# Mutating a minibinder against a Roadblock/LAMTOR2 domain

An arginine stands out at this binding site, reaching from a target loop to meet two acidic side chains and an aromatic ring on the starting binder. Beside that polar loop lies a helical surface bearing methionine, isoleucine and leucine. The target is a Roadblock/LAMTOR2 domain-containing protein from Nitrosopumilales, possibly a single domain of it, and the binder is a 93-residue miniprotein. All structures and binding outcomes here are computed predictions, with no assay behind them.

Target sequence: MKTISLEQSLGISNMCQDILSINPEIHFSCYINRNGRIVESKLCDDGLITDLTSQELEMRYIQCKLQSSMNKEFEDKIGRLDYTLICREYTLEFIFPFYEGVIFVVANKNILLSDTCKKISELLNLFGFDSEVSSFR

Starting binder sequence: MKKKYRITLEYKDVKPAVYDFEADPETEELADKMFDYILLFIYQNKIFASGLEEAVDILISEIESAGEKSESADGILQSQDGGKLKITLKKLN

Computed backbone of the complex, before any changes:
């Protein structure tokens, strides 16, 4: 499937918004497709402040997709990859495998990590079920 | 069933990248692996090119068309700095 439908795009957009609603410390959520490009994103009012240029951001999104793909390499032997966590000086970054791409989430460090990751995974599982039913019509 | 492929990535005077891999062309696996190898190469060399999805689709179509008429196909993408990214997909035995 080369082009996502308008309904799939709106559903991903709503899911990105739902992720922000899980915890006020979450500032950014997006879907990065298999091409390493953002399809949908949501930013909270306070926003994620970055000094990265558009080209540097493009490379960051490609990096997120690549890291997820590399971390999935041996799932048949060491188990399914649930997510990748990157802990930076001021932020936490989460990369969740999702269809042929990834859900990328950025948050402040002062969160209950296990609870937040569980809630995000639950949202993705619910969307995946609905999307599978809709996609196979 | 999985088949064997080689992808070759070339850009300016950068050392070419060559990967041999297996993928099932009846699923999205072939395309997904090609995207990953290409994304790795463009990330490592900071290549900013467009048309990647179309190029992958065309290469797969040429290799997997009826009757196995093509064993190798290539495509060229223009980068923003004027260089050319050459992507070659080859079917192996």
């Amino acid at each position: 499937m080369k082009t996502i439908s308008l309904e799939q795009s709106l559903g991903i957009s709503n899911m990105c918004q739902d992720i922000l609603s899980i915890n006020p410390e979450i500032h950014f959520s997006c879907y990065i497709n298999r091409n390493g490009r953002i399809v949908e994103s949501k930013l909270c009012d306070d926003g994620l402040i970055t000094d990265l240029t558009s080209q540097e951001l493009e490379m960051r999104y490609i990096q997120c997709k690549l890291q997820s793909s590399m971390n999935k390499e041996f799932e048949d032997k060491i188990g399914r990859l649930d997510y990748t966590l990157i802990c930076r000086e001021y932020t936490l970054e989460f990369i969740f495998p999702f269809y042929e791409g990834v859900i990328f989430v950025v948050a402040n460090k002062n969160i209950l990590l296990s609870d937040t990751c569980k809630k995000i995974s639950e949202l993705l599982n619910l969307f995946g079920f609905d999307s599978e039913v809709s996609s196979f019509r | 069933m999985k088949k064997k492929y080689r992808i070759t990535l070339e850009y300016k005077d950068v050392k070419p990248a060559v990967y041999d891999f297996e993928a099932d062309p009846e699923t999205e696996e072939l395309a997904d692996k090609m995207f990953d190898y290409i994304l790795l190469f463009i990330y490592q060399n900071k290549i900013f090119a467009s048309g990647l999805e179309e190029a992958v689709d065309i290469l797969i179509s040429e290799i997997e068309s009826a009757g196995e008429k093509s064993e190798s196909a290539d495509g060229i993408l223009q980068s923003q700095d004027g260089g050319k990214l050459k992507i070659t997909l080859k079917k192996l035995n």

The binder's first helix supplies most of the interface. Its E28 and D32 form salt bridges with that arginine, target R34, while its D36 pairs with target K65 and hydrogen bonds to S69. Binder L39, L40, I42 and Y43 cover the patch formed by target M59, I62 and L66. In the following loop, binder K46 and F48 also reach target M59. Binder E53, on the second helix, hydrogen bonds to target N35, and binder Q80 does the same with target Q55.

Each mutant is made from, and compared with, the template, meaning the best design so far. Mutated positions always belong to the binder.

## L39F

Predicted affinity for the target after L39F: sharply reduced. Leucine on the first helix fits between target N35, I62 and L66, where the loop meets the helical surface. With phenylalanine, no reliable bound arrangement emerges. The ring is still hydrophobic, so its size or shape is the likely problem. The starting design remains the template.

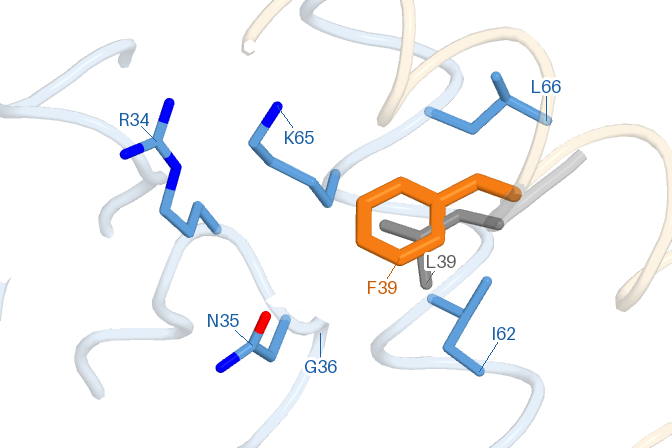
L39F, with the old side chain in gray, the new one in orange, and target residues including N35, I62 and L66 in blue. Throughout, dashed lines are the polar contacts of just the one model drawn; the discussion ignores those that don't recur across predictions.

## D57I and Q80D

Honestly, the D57I/Q80D mutant looks like a large step backward in predicted binding. D57, on the second helix, has no lasting target contact, while loop residue Q80 hydrogen bonds to target Q55. The mutant cannot be placed on the target with confidence. A shorter, charged residue at 80 may lose that bond, but neither mutation is tested alone, and both are dropped.

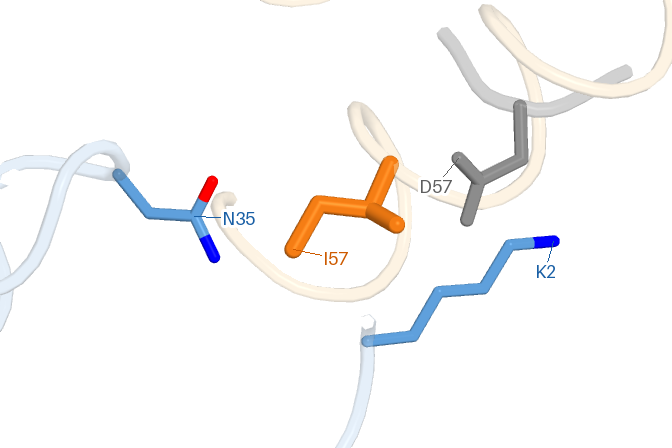
D57I near target K2 and N35, with the mutant laid onto the earlier design's pose.

## I42T and Q80R

Predicted consequence of I42T with Q80R: greatly weakened binding. In the template, I42 on the first helix rests against target I62, and Q80 bonds to target Q55. The mutant has no dependable docking mode. Threonine offers less nonpolar surface and arginine adds length and charge, so either could be responsible. Neither is kept.

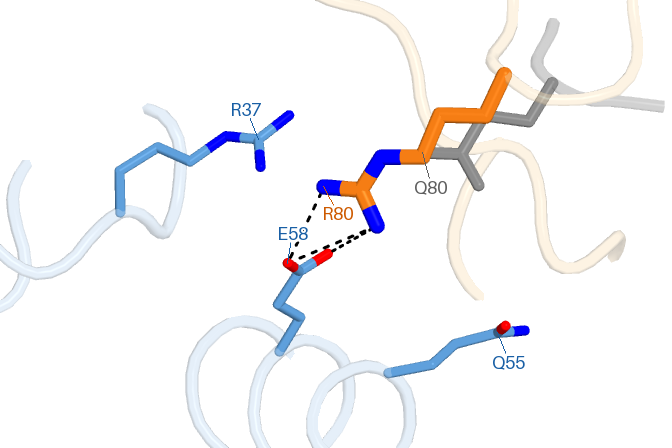
Q80R with target R37, Q55 and E58.

## F35A

Modelled affinity after F35A: improved. Phenylalanine on the first helix lies against target R34 and N35, whereas alanine touches only R34. Meanwhile, binder D32 gains close contact with target R34, and binder L52 with target N35. Removing the ring plausibly lets both helices settle against the target loop. This mutant becomes the template.

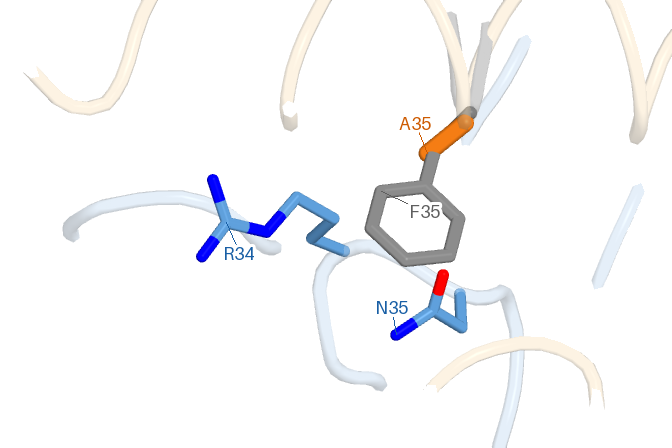
F35A beside target R34 and N35.

## I42F and K46I

The I42F/K46I mutant looks, in the prediction, like a major setback. I42 contacts target I62 and loop residue K46 lies along target M59, but both replacements merely graze M59. Added hydrophobic character apparently counts for little when the shapes do not meet, although the two effects cannot be separated. The template keeps I42 and K46.

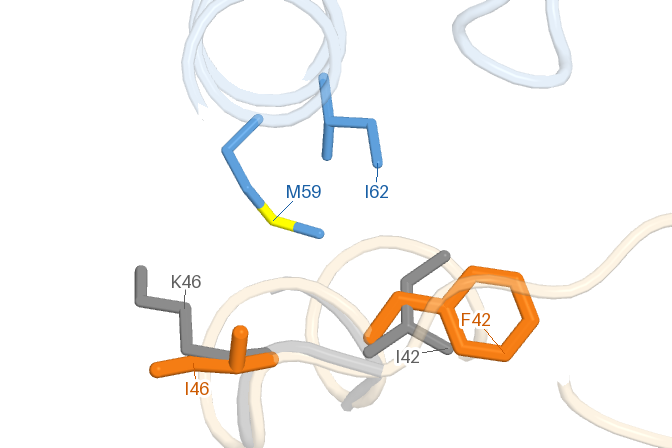
I42F and K46I with target M59 and I62.

## Y43F

Computed consequence of Y43F: binding roughly preserved. Tyrosine on the first helix sits against target M59, I62, Q63 and L66 and hydrogen bonds to Q63. Phenylalanine retains the same neighbors without the bond, which suggests that the ring matters more than its hydroxyl. With no clear gain, the template keeps tyrosine.

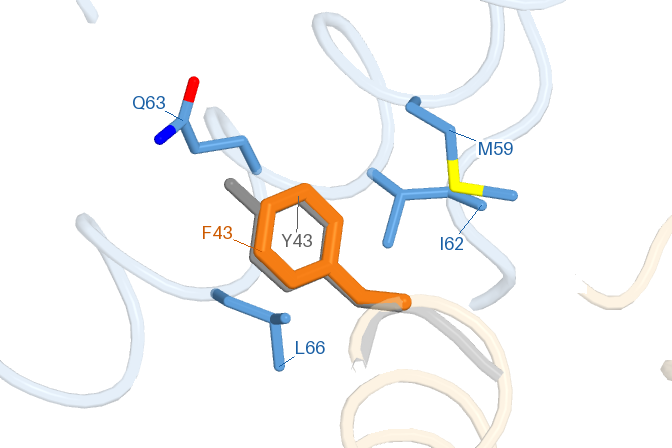
Y43F among target M59, I62, Q63 and L66.

## E53N

Expected affinity after E53N: essentially unchanged. In the current template, E53 on the second helix simply rests against target N35. Asparagine keeps that contact and adds a hydrogen bond to it. Elsewhere, binder L39 gains target G36, while binder D32 loses its packing against target R34. A neutral polar group seems acceptable here, but the mutation is not carried forward.

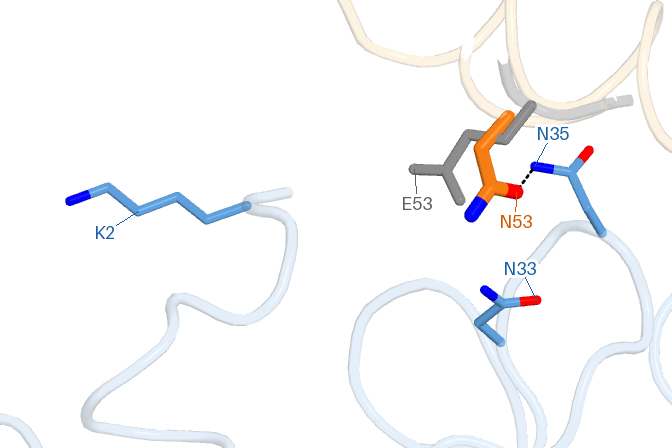
E53N near target K2, N33 and N35.

## D32M and L39P

Honestly, the D32M/L39P mutant looks like a step backward in modelled binding. On the first helix, D32 gives up its salt bridge and packing with target R34, and methionine meets target E100 instead. Proline at 39 retains target N35 but loses I62, K65 and L66, and it may also distort the helix.

Other contacts rearrange. The backbone of binder A35 bonds to target K65, binder E53 bonds to target N33 and touches R37, and binder D36 loses its bond to target S69. The new contacts evidently do not compensate, though the loss cannot be assigned to either mutation. The template stands.

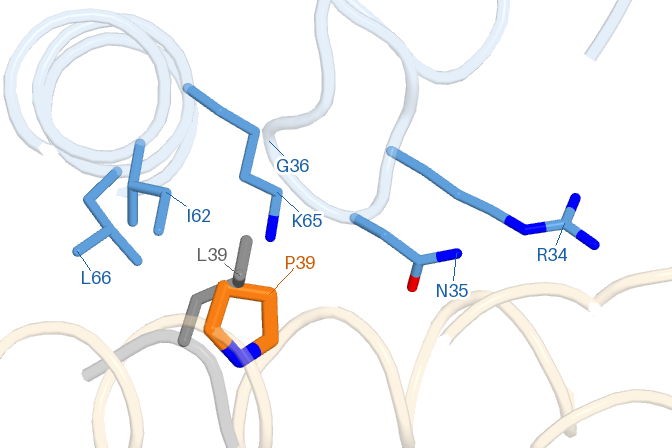
L39P with target residues including N35, I62, K65 and L66.

## E53V

Predicted consequence of E53V: much weaker binding. Valine touches target N35 as glutamate does, and the one contact lost is elsewhere, between binder K46 and target M59. That hardly explains so large a drop. Valine may be a poor fit because its branched side chain disfavors helices and cannot hydrogen bond to the polar loop. E53 stays.

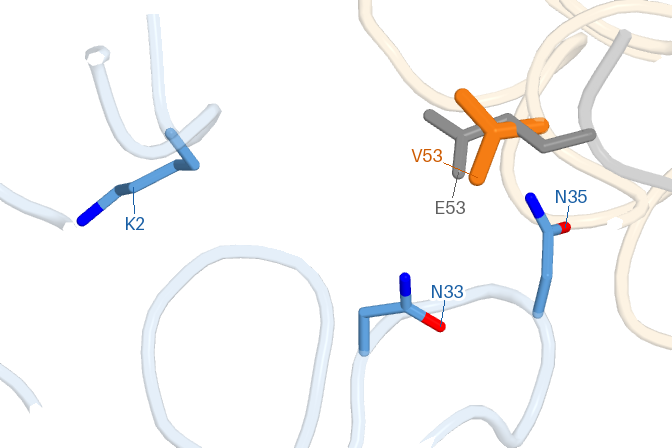
E53V near target K2, N33 and N35.

## Y43H

Computed affinity after Y43H: reduced. Histidine preserves the hydrogen bond to target Q63 and the contacts with M59, I62 and Q63, but no longer reaches L66. Phenylalanine makes the opposite trade at no evident cost, so broad nonpolar coverage appears more valuable than the bond. The template retains Y43.

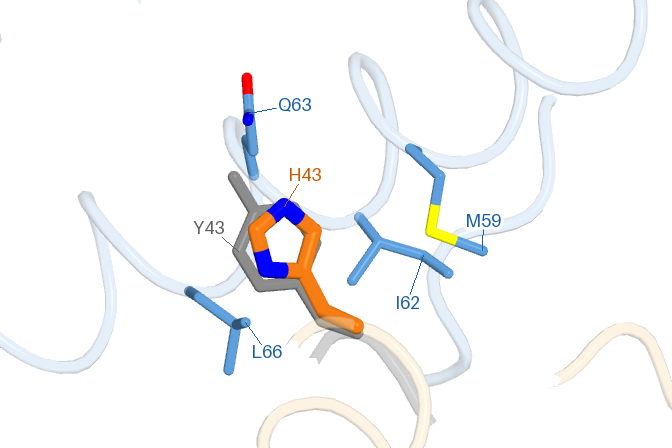
Y43H among target M59, I62, Q63 and L66.

## L39Y

The L39Y mutant looks like a severe loss in predicted binding. Leucine in this template nestles among target N35, I62, K65 and L66, while tyrosine leaves the binder without a trustworthy placement. Together with L39F, this suggests that the space cannot take an aromatic ring, even with the nearby F35 trimmed to alanine. The mutation is discarded.

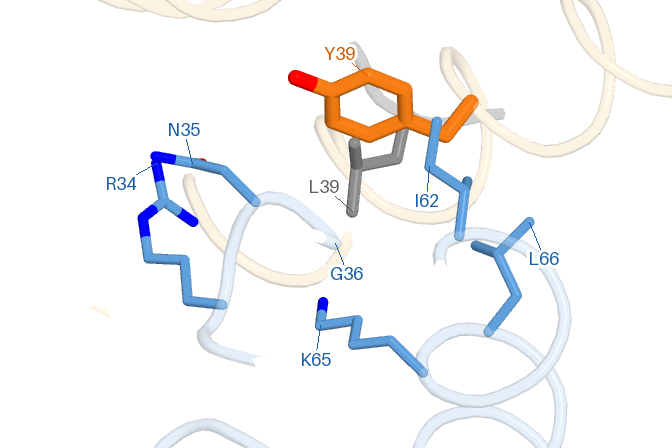
L39Y with target residues including N35, I62, K65 and L66.

## D32Y and F48Q

Modelled consequence of D32Y with F48Q: greatly weakened binding. D32 pairs with target R34, and loop residue F48 covers target Q55, E58 and M59. The mutant yields no convincing complex. It removes a complementary charge at one end of the interface and a nonpolar ring at the other, and either loss could matter. Both are rejected.

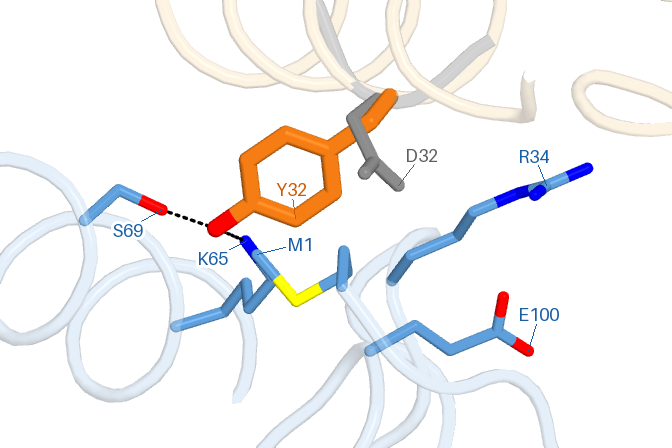
D32Y with target M1, R34, K65, S69 and E100.

## L39N

Predicted affinity after L39N: sharply reduced. Asparagine still touches target I62 and L66, and it hydrogen bonds to target R37 and the backbone of N35. However, leucine's packing against N35 and K65 is gone. The new bonds probably fail to repay the cost of taking an amide out of water and setting it against nonpolar groups. Leucine remains.

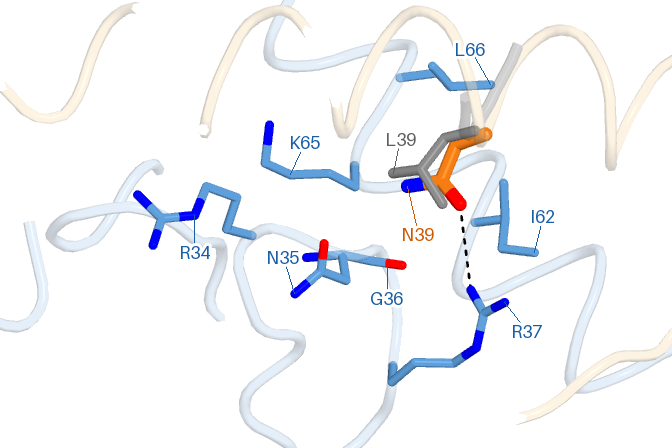
L39N with target residues including N35, R37, I62 and L66.

## L40A

Honestly, the L40A mutant looks like a wash in the prediction. In this template, L40 on the first helix only brushes target L66, and alanine does likewise. Unlike its neighbor at 39, this leucine seems to sit at the margin of the interface, where its bulk adds little. The template is unchanged.

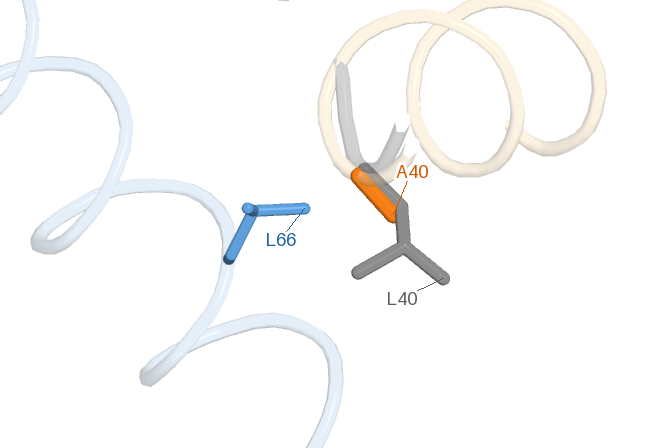
L40A beside target L66.

## D20E and K46R

Expected consequence of D20E with K46R: strengthened binding. Position 20, on the second strand, has no stable target contact with either acid. Arginine at 46 lies against target M59, as lysine does. Its broad guanidinium group may suit methionine better, but the contacts show no clear cause, and neither mutation is isolated. Both enter the template alongside F35A.

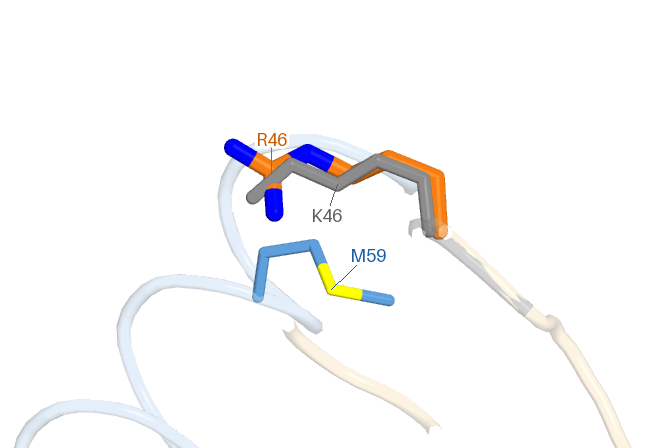
K46R beside target M59.

## D57E

Modelled affinity after D57E: about the same. Aspartate on the second helix makes no persistent target contact, and the longer glutamate just skims target K2. The charges are complementary, but so glancing an encounter is unlikely to contribute much. The template keeps D57.

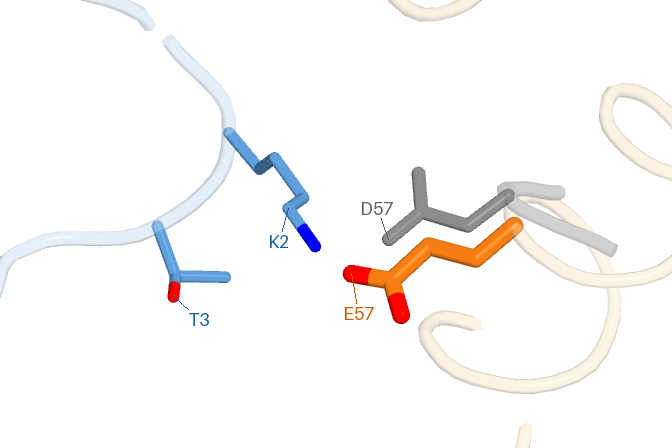
D57E near target K2 and T3.

## I47H

The I47H mutant looks like a step backward in computed binding. Loop residue I47 only grazes target M59, and histidine has no steady contact, yet the binder shifts on the target. Binder Y43 loses target L66, and binder F48 loses target Q55 and E58. Binder E53 moves against target E58 and M59, bringing two negative charges together. Isoleucine may help shape the loop that positions F48, and it stays in the template.

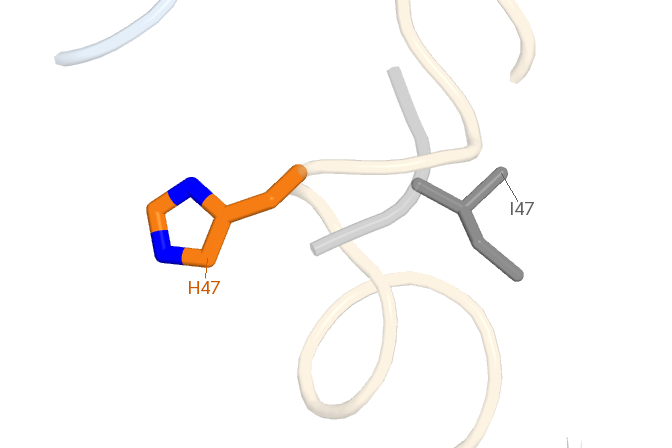
I47H, with the old binder laid onto the new pose and no target residue close enough to be drawn.

## E53D

Predicted consequence of E53D: strengthened binding. In the current template, E53 forms a salt bridge with target R37. Aspartate keeps that bridge, adds hydrogen bonds to target N33 and N35, and fits against N35, although binder D32 loses its packing on target R34. The shorter side chain appears to hold its carboxylate where several loop donors can share it. The mutation is carried forward.

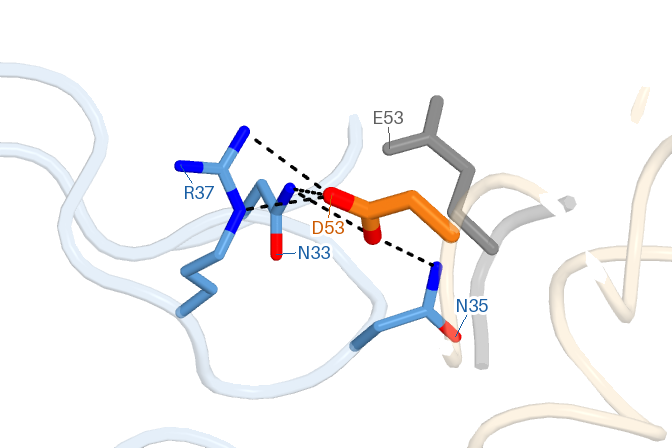
E53D with target N33, N35 and R37.

## D20E, F35A, K46R and E53D together

The best design overall carries these four mutations. Its predicted binding is far better than that of the starting design, and its interface is modelled with confidence.

Final binder sequence: MKKKYRITLEYKDVKPAVYEFEADPETEELADKMADYILLFIYQNRIFASGLDEAVDILISEIESAGEKSESADGILQSQDGGKLKITLKKLN

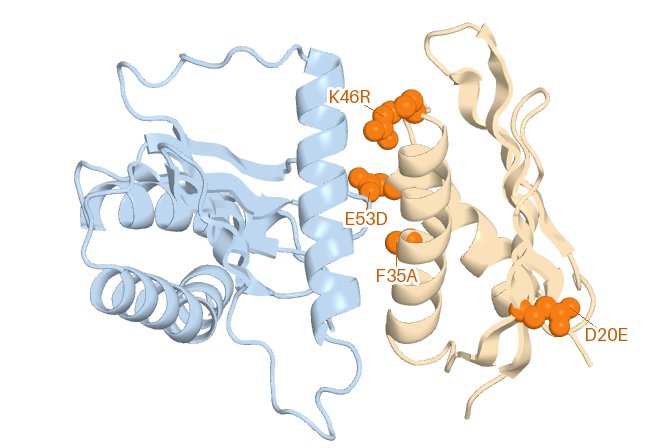
The whole final complex, with the target in pale blue, the binder in pale orange, and side chains that differ from the start as orange spheres.

The predictions favor a closely fitted nonpolar center over target M59, I62 and L66. Binder position 39 prefers leucine, with aromatic rings and asparagine faring much worse. Position 43 calls for a ring that reaches target L66, either tyrosine or phenylalanine. I47 is worth keeping despite its scant contact, whereas position 40 tolerates alanine. I42, R46, F48 and Q80 are sensible defaults, though the evidence for each comes only from paired mutations.

At the target loop from N33 to R37, the predictions favor compact side chains and well-placed polar groups. Alanine suits binder position 35 better than phenylalanine. At 53, aspartate does best, glutamate and asparagine are tolerated, and valine is costly. Binder E28 and D32 retain their salt bridges to target R34, as D36 does to target K65, although none is tested alone.

The changes to avoid, on these predictions, are extra bulk or polarity at 39, a smaller polar ring at 43, histidine at 47 and a branched nonpolar residue at 53. New hydrogen bonds appear useful where a polar side chain faces the target loop, but a poor exchange for packing in the nonpolar center.